The target is an AraC-type arabinose-binding/dimerisation domain from metagenomes, possibly part of a larger protein. Its binding site combines a strand and adjoining loop near the N-terminus with a helix and loops near the C-terminus.

Target sequence: MKPFRSFARFQIRWKEALGRPECPYLYRWTFLFFGYSIRLHHWLKSDDRRCFHDHSSSLISIILRGHYINVTPTGRHHVKAGSIWRAKAESRHYLDIPKGGAWTLLFFGRPYRKWCFWVDGHRRMRPLKYFHKYGIIQDENYQ

The binder is a nanobody, numbered sequentially rather than by an antibody scheme.

Starting sequence: DVQLQASGGGSVQAGGSLRLSCVASQNLDYSYDMGWYRQVPGSQRERVALIFYDDEDYAGSVEGRFTISRDNAKNSIYLQMNNLKPEDSAVYYCRAGNNNKYWGQGTQVTVSS

This is the structural model for those sequences.
């Protein structure tokens, strides 16, 4: 397979599985251009619900099919197909995905910060340290 | 299962540099265990460097000297090893795909005084 590095300003990542390969929580298709990205997500299971997380850029999310609950420090917000919402990169949340899943289309700006989990309500922790300290959701209990 | 081939090992004098490569047999997913590990005979394998999107994590003994990177177009991850020390001598392994059971073949790094 020929590498695509000669077009670093444009890149397609096709159907990446997040989580365990045999039981992913999310499939992601990504189109990258000049640091921006458009991502299609097929949510099968919830985010890590132990802690909120933030993002590396601001984003716009469009729910194409299904529904989910957007959980933030201010409450739980039901979001259904046809809804559009925006978040600043610093906003904290996780998605609670009901049985049946959801499809979302996301638009991300250019990354300008490193995203983290929020531990103990106010302490940011980078993902690799978080996963090594608290474990990965996709272990046997996430079935 | 993702099969991985590590390469780029060799012999070098202390203070030297080596660059390890790891090529996957299929597209790399964004697994949380992706990176480099090493083992000296008679010891347990130890984590050297991990990469997850824009996050990197290094063992304290190699921080500042080693750099991990990823090239999605080549299904590869790399370990740039600078200012090598004799205690860096080991067999180096790479992993991806959240499969803790299968290590594959490693690549030997030998650093002489």
């Amino acid at each position: 397979m020929k590498p695509f590095r000669s077009f670093a300003r444009f890149q397609i990542r096709w159907k990446e599985a997040l989580g365990r390969p045999e039981c992913p929580y999310l499939y992601r298709w990504t189109f990258l251009f000049f640091g921006y990205s458009i991502r299609l997500h097929h949510w099968l299971k919830s985010d890590d619900r132990r802690c909120f997380h933030d993002h590396s850029s601001s984003l716009i999310s469009i729910i194409l099919r299904g529904h989910y609950i957007n959980v933030t420090p201010t409450g739980r917000h039901h979001v259904k197909a046809g809804s559009i919402w925006r978040a600043k990169a610093e906003s904290r949340h996780y998605l609670d995905i009901p049985k049946g899943g959801a499809w979302t289309l996301l638009f991300f700006g250019r990354p300008y910060r490193k995203w983290c989990f929020w531990v103990d309500g106010h302490r940011r922790m980078r993902p690799l340290k978080y996963f090594h300290k608290y474990g990965i959701i996709q272990d046997e209990n996430y079935q | 299962d993702v099969q991985l081939q590590a390469s780029g090992g060799g012999s070098v004098q202390a203070g030297g540099s080596l660059r390890l490569s790891c090529v996957a047999s299929q597209n790399l997913d964004y697994s949380y265990d992706m990176g480099w590990y090493r083992q000296v005979p008679g010891s347990q394998r130890e984590r050297v460097a991990l990469i997850f999107y824009d996050d990197e994590d290094y063992a304290g003994s190699v921080e500042g000297r080693f750099t991990i990177s990823r090239d999605n177009a080549k299904n590869s991850i790399y370990l740039q090893m600078n200012n090598l020390k004799p205690e860096d001598s080991a067999v180096y392994y790479c992993r991806a795909g959240n499969n803790n059971k299968y290590w594959g073949q490693g690549t030997q790094v030998t650093v002489s005084s």

All structures and binding effects here are computed, not measured. Each design mutates the baseline, the best binder so far.

## Positions 52, 53 and 97

Binder Phe52 packs against target Trp115, Pro127, Leu128 and Phe131, Tyr53 hydrogen-bonds to target Arg28, and Gly97 grazes target Pro21. What does F52Y/Y53W/G97R do?

Predicted binding is greatly reduced, and no reliable pose emerges. All three side chains grow, so crowding is plausible, but no single mutation can be blamed.

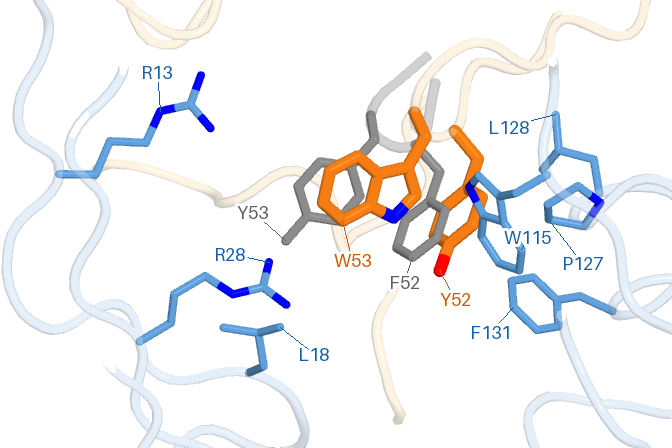
F52Y and Y53W near target Arg28, Trp115 and Phe131, with old side chains gray, new ones orange and target residues blue. Throughout, dashed lines are the polar contacts of just the one model drawn; some don't hold up in repeat predictions, and the text doesn't count them.

## Positions 51, 97 and 98

Binder Ile51, Gly97 and Asn98 only brush target Leu128, Pro21 and Gly19, respectively. How does I51V/G97R/N98R fare?

The complex becomes uncertain, with predicted binding sharply reduced. Two arginines may sit poorly near target Arg20, or the loop may need glycine's flexibility.

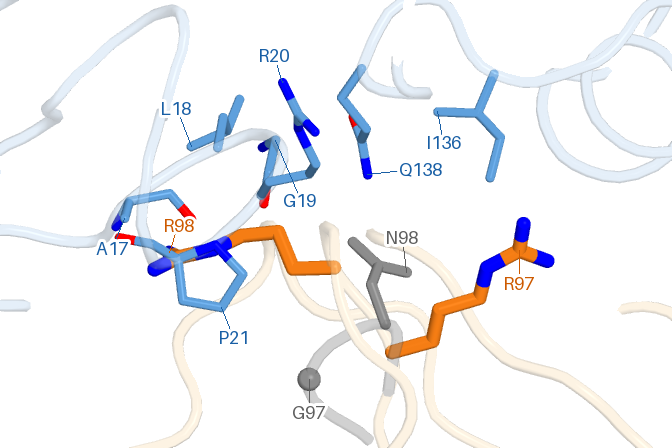
G97R and N98R near target Gly19, Arg20 and Pro21.

## Positions 50, 53 and 54

Binder Leu50 contacts target Leu128 and His132, and Tyr53 bonds to target Arg28. Asp54 makes backbone hydrogen bonds to target Lys114 and Arg126, plus a salt bridge to the latter. What follows from L50S/Y53W/D54I?

Predicted binding is heavily reduced, leaving no dependable pose. Isoleucine cannot form a salt bridge, one possible cost among three changes.

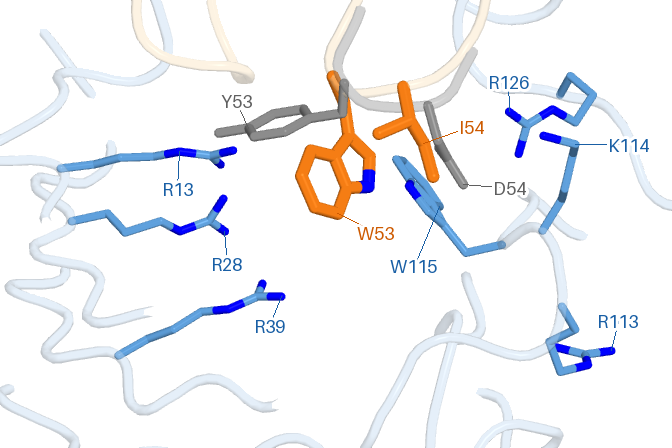
Y53W and D54I near target Arg28, Lys114 and Arg126.

## Positions 30, 32 and 50

Binder Tyr30 hydrogen-bonds to target Arg13 and Glu16, Tyr32 packs against target Phe131 and Ile136, and Leu50 meets target Leu128 and His132. What about Y30T/Y32F/L50F?

This design has greatly reduced predicted binding and no trustworthy placement. Threonine may be too short to reach Tyr30's partners, though the other mutations could also matter.

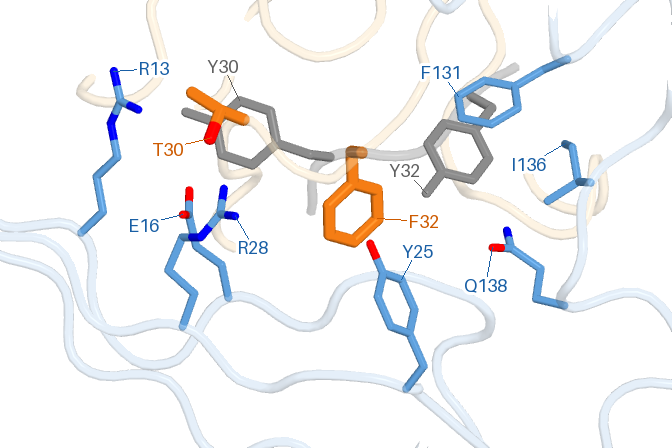
Y30T and Y32F near target Arg13, Glu16 and Phe131.

## Positions 30, 52 and 57

Binder Tyr30 bonds to target Arg13 and Glu16, Phe52 covers the target's hydrophobic patch around Leu128, and Asp57 touches that leucine. How does Y30E/F52Y/D57V compare?

Predicted binding is much reduced, without a convincing pose. The new glutamate might repel target Glu16, but its effect is not isolated.

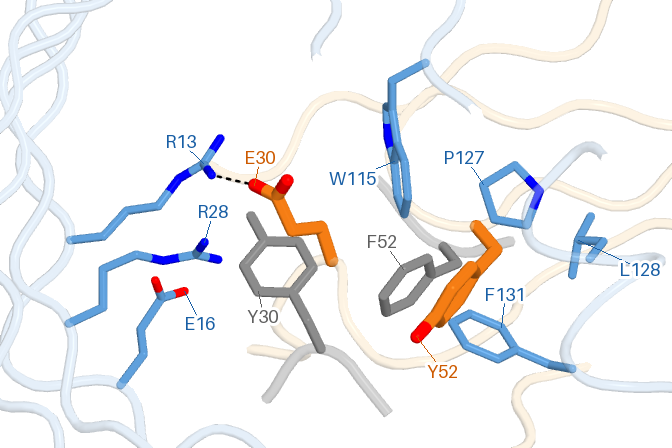
Y30E and F52Y near target Arg13, Glu16 and Leu128.

## Positions 30 and 32

Binder Tyr30 engages target Arg13 and Glu16, while Tyr32 rests on target Phe131 and Ile136. What happens with Y30K/Y32F?

No reliable complex forms, and predicted binding is strongly reduced. Short, acidic and basic replacements for Tyr30 have now all fared poorly, suggesting its ring is useful, although none is tested alone.

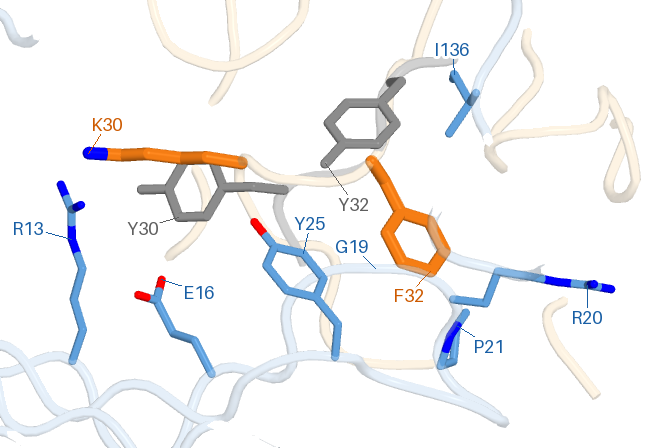
Y30K and Y32F near target Arg13, Glu16 and Ile136.

## Positions 33 and 99

Neither binder Asp33 in CDR1 nor Asn99 in CDR3 has a steady target contact. What does D33I/N99Y do?

Predicted binding is improved, and this design becomes the baseline. Ile33 packs against target Leu128. Tyr99 lies against target Arg20 and Ile136 and hydrogen-bonds to the backbone of Ile136 and Ile137. The pose shifts: binder Asp29 and Tyr53 reach target Glu16, while Tyr32 leaves target Phe131 and Ile136. Covering more hydrophobic surface probably helps, with the credit shared.

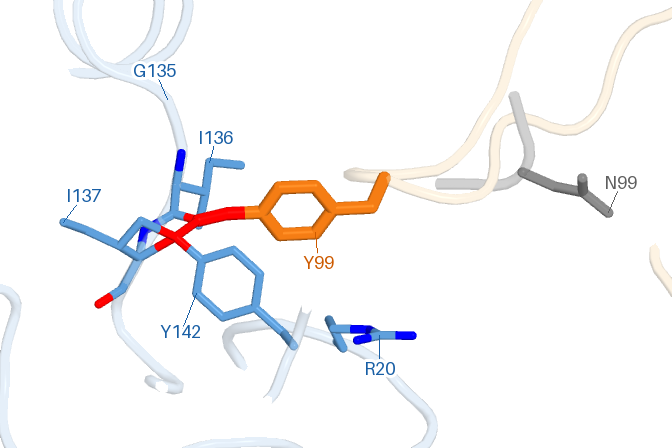
N99Y near target Arg20, Ile136 and Ile137.

## Positions 29, 52 and 99

Binder Asp29 sits against the like-charged target Glu16, Phe52 packs on target Pro127, Leu128 and Phe131, and Tyr99 holds target Arg20, Ile136 and Ile137. How does D29R/F52T/Y99V fare?

Predicted binding is drastically reduced, and the pose is unresolved. Losing two aromatic rings probably outweighs any charge benefit at position 29.

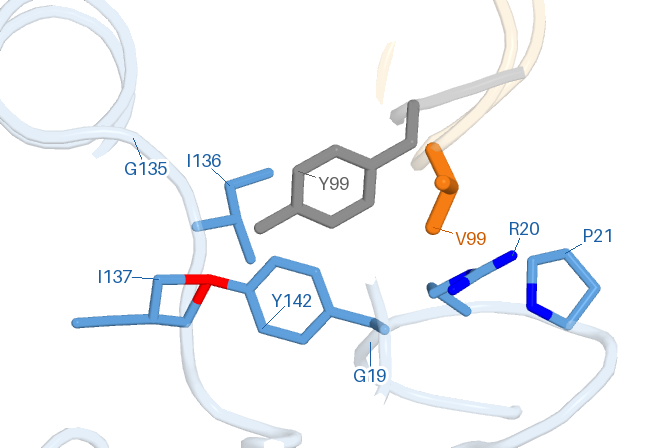
Y99V near target Arg20, Ile136 and Ile137.

## Positions 55 and 99

Binder Asp55 packs along target residues 126–128, forming a salt bridge with Arg126 and a hydrogen bond to Leu128's backbone. Tyr99 bonds to the target backbone at Ile136 and Ile137. What follows from D55G/Y99F?

The result is greatly reduced predicted binding, with no credible pose. Removing a carboxylate and a hydroxyl may cost polar anchors on both loops.

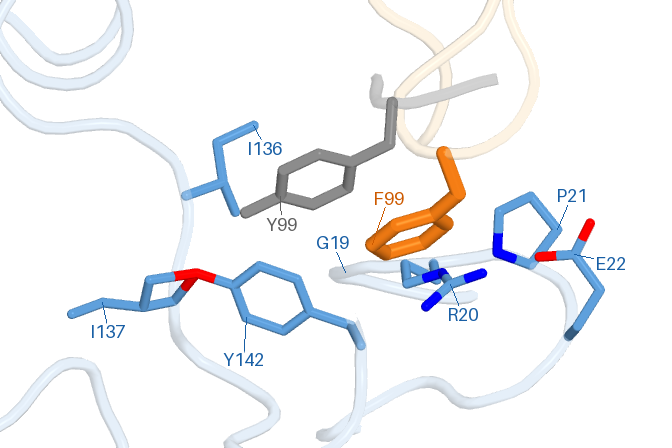
Y99F near target Arg20, Ile136 and Ile137.

## Positions 53 and 57

Binder Tyr53 packs against and hydrogen-bonds to target Glu16, and Asp57 contacts target Leu128. What about Y53F/D57Q?

Predicted binding is reduced. In a shifted pose, Phe53 packs against target Trp115, Gln57 only skims target Leu128 and Lys129, and Tyr99 loses its packing on target Ile136. Other contacts appear, including binder Phe52 with target Trp115, but apparently do not compensate.

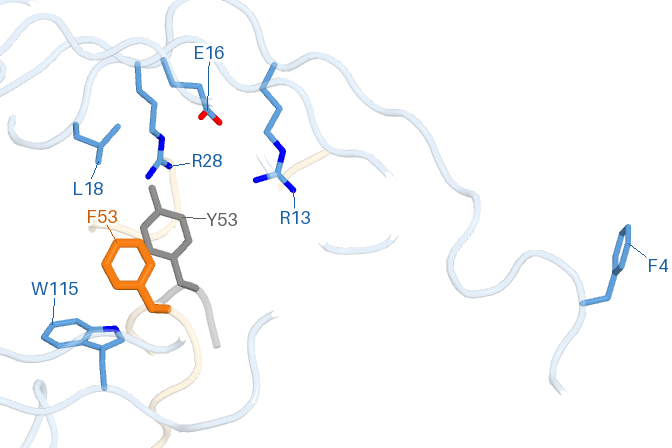
Y53F near target Glu16 and Trp115.

## Positions 30, 57 and 99

Binder Tyr30 now rests on target Arg13, Asp57 on target Leu128, and Tyr99 on target Arg20 and Ile136. How does Y30I/D57N/Y99T compare?

This design shows reduced predicted binding. Asn57 keeps its contact, but Ile30 and Thr99 hardly reach their partners, and Tyr53 leaves target Glu16 as the pose moves. The smaller side chains probably cannot replace the tyrosines' reach.

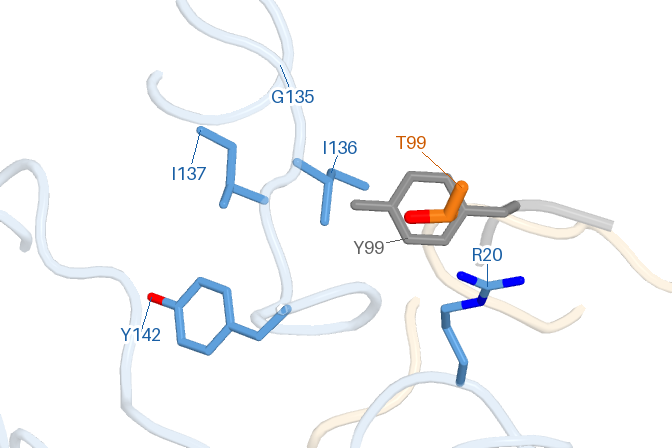
Y99T near target Arg20 and Ile136.

## Positions 31, 56 and 57

Binder Ser31 bonds to target Ala17's backbone and packs against target Leu18. Glu56 grazes target Leu128, and Asp57 packs against it. What does S31V/E56S/D57S do?

Predicted binding is reduced. Val31 has no steady contact, and both serines merely brush target Leu128. The pose shifts, bringing Phe52 onto target Trp115 but pulling Asp29 and Tyr53 off target Glu16. Thinner contact at both patches may explain the decline.

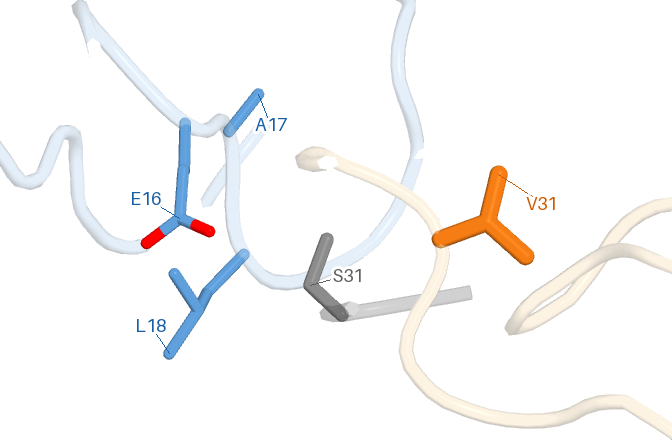
S31V near target Ala17 and Leu18.

## Positions 52 and 100

Binder Phe52 covers target Pro127, Leu128 and Phe131, while Asn100 lightly touches target Glu22. What happens with F52V/N100Q?

The pair leaves predicted binding reduced. Val52 keeps all three partners, Gln100 has no steady one, and a pose shift moves Tyr53 from target Glu16 to Trp115. Valine probably buries less of the patch than a ring does.

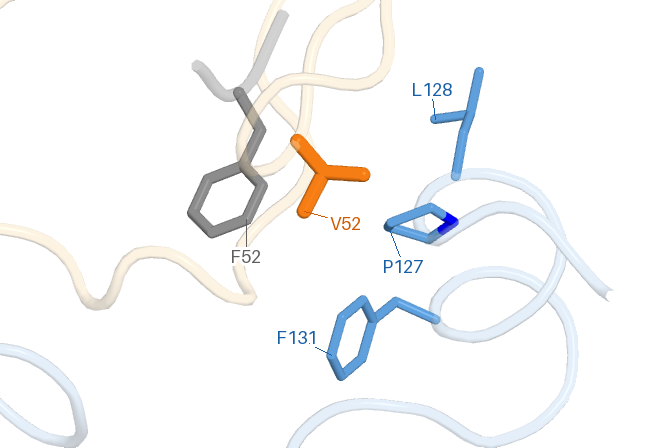
F52V near target Pro127, Leu128 and Phe131.

## Positions 31, 52 and 53

Binder Ser31 contacts target Ala17 and Leu18, Phe52 sits on target Pro127, Leu128 and Phe131, and Tyr53 bonds to target Glu16. How does S31N/F52Y/Y53Q fare?

With predicted binding improved, this design becomes the baseline. Asn31 retains target Leu18 but loses the Ala17 bond, Tyr52 preserves the ring's packing, and Gln53 hydrogen-bonds to target Trp115. That new bond may contribute. Tyrosine is evidently tolerated at 52 here, despite appearing in two poor designs earlier.

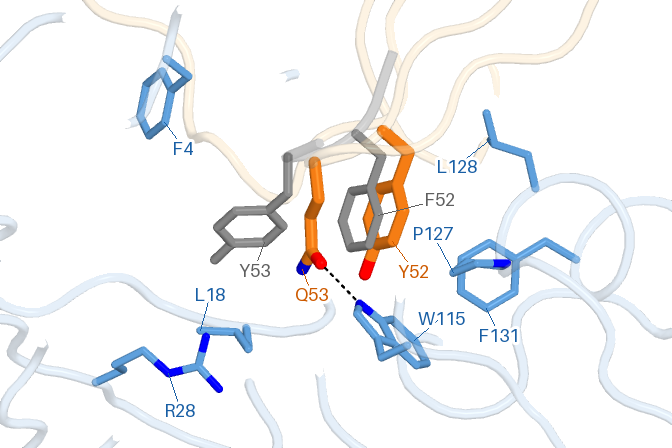
F52Y and Y53Q near target Trp115, Leu128 and Phe131.

## Positions 32 and 50

Binder Tyr32 now only grazes target Pro21, and Leu50 packs against target Leu128. What follows from Y32F/L50R?

Predicted binding is essentially unchanged, so the baseline stays. The pose shifts, Phe32 has no steady contact, and Arg50 still meets target Leu128. Arginine's long carbon chain may stand in for leucine.

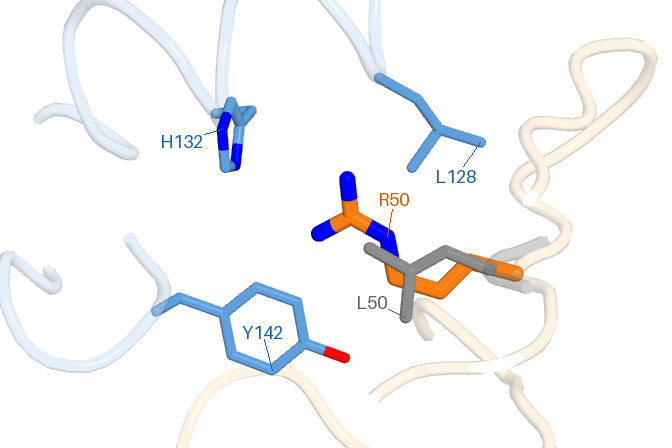
L50R near target Leu128 and His132.

## Positions 52 and 54

Binder Tyr52 packs against target Pro127, Leu128 and Phe131, while Asp54 holds target Arg126 through a salt bridge and a backbone hydrogen bond. What about Y52I/D54Y?

Predicted binding is severely reduced, with no dependable pose. Losing both the ring at 52 and the charge at 54 probably undermines CDR2's grip.

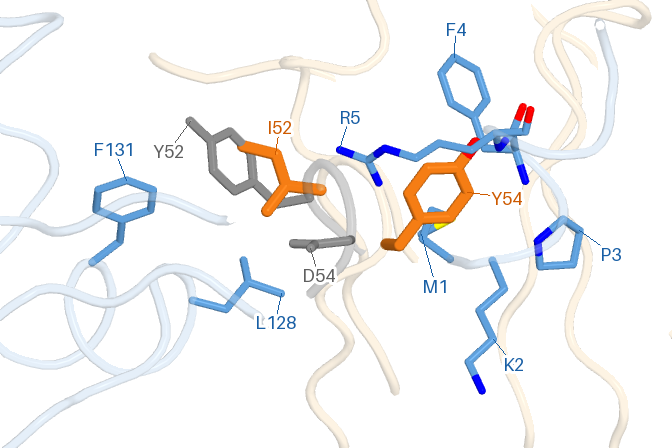
Y52I and D54Y with target Phe4, Leu128 and Phe131.

## Positions 29, 31 and 51

Binder Asp29 lies near the like-charged target Glu16, Asn31 packs against target Leu18, and Ile51 brushes target Leu128. What does D29N/N31D/I51L do?

Predicted binding is improved, giving a new baseline. Asn29 packs against target Glu16 and bonds to Ala17's backbone, while Asp31 and Leu51 keep their predecessors' contacts. As the pose shifts, Tyr30 gains a backbone hydrogen bond to target Glu16, Tyr52 reaches target Trp115, and Tyr99 reaches target Pro21. Relieving charge repulsion is a plausible reason, though D29N is not isolated.

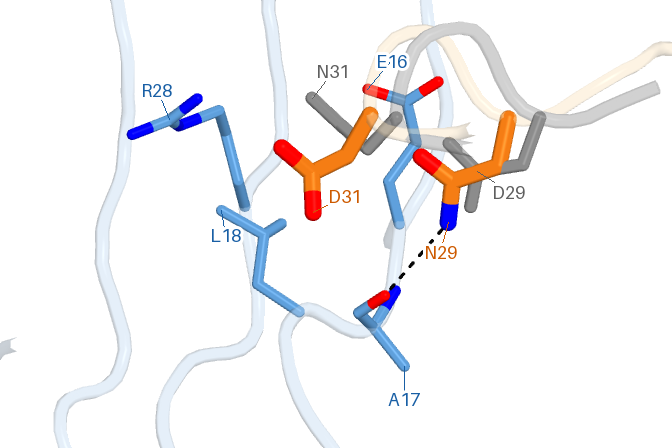
D29N and N31D near target Glu16, Ala17 and Leu18.

## What the predictions favor

The best design carries D29N/S31D/D33I/I51L/F52Y/Y53Q/N99Y, with a confidently modelled interface and greatly improved predicted binding over the start.

Final sequence: DVQLQASGGGSVQAGGSLRLSCVASQNLNYDYIMGWYRQVPGSQRERVALLYQDDEDYAGSVEGRFTISRDNAKNSIYLQMNNLKPEDSAVYYCRAGNYNKYWGQGTQVTVSS

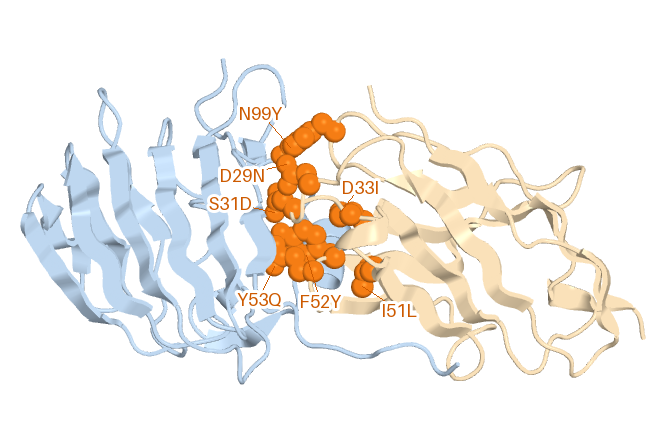
The final complex, target pale blue and binder pale orange, with side chains that differ from the start as orange spheres.

Because the mutations come in groups, these preferences are inferences. Against the target's hydrophobic patch, the predictions favor an aromatic ring at binder position 52, covering Trp115, Pro127, Leu128 and Phe131, and isoleucine at 33, touching Leu128, Phe131 and Ile136. They favor tyrosine at 99, spanning target residues 19–21, Ile136 and Ile137.

Around that core, they favor binder Asp54 and Asp55 pairing with target Arg126, Gln53 bonding to target Trp115, and Asp57 against target Leu128. Along the target strand, neutral Asn29 suits Glu16, Tyr30 covers Arg13, and a small polar residue at 31 meets Leu18. Binder positions 32 and 50 appear more tolerant in the later pose.

The predictions argue against shrinking the rings at 30, 52 and 99, removing the acids at 54 and 55, placing an acid beside target Glu16, or introducing Trp53 or Arg97.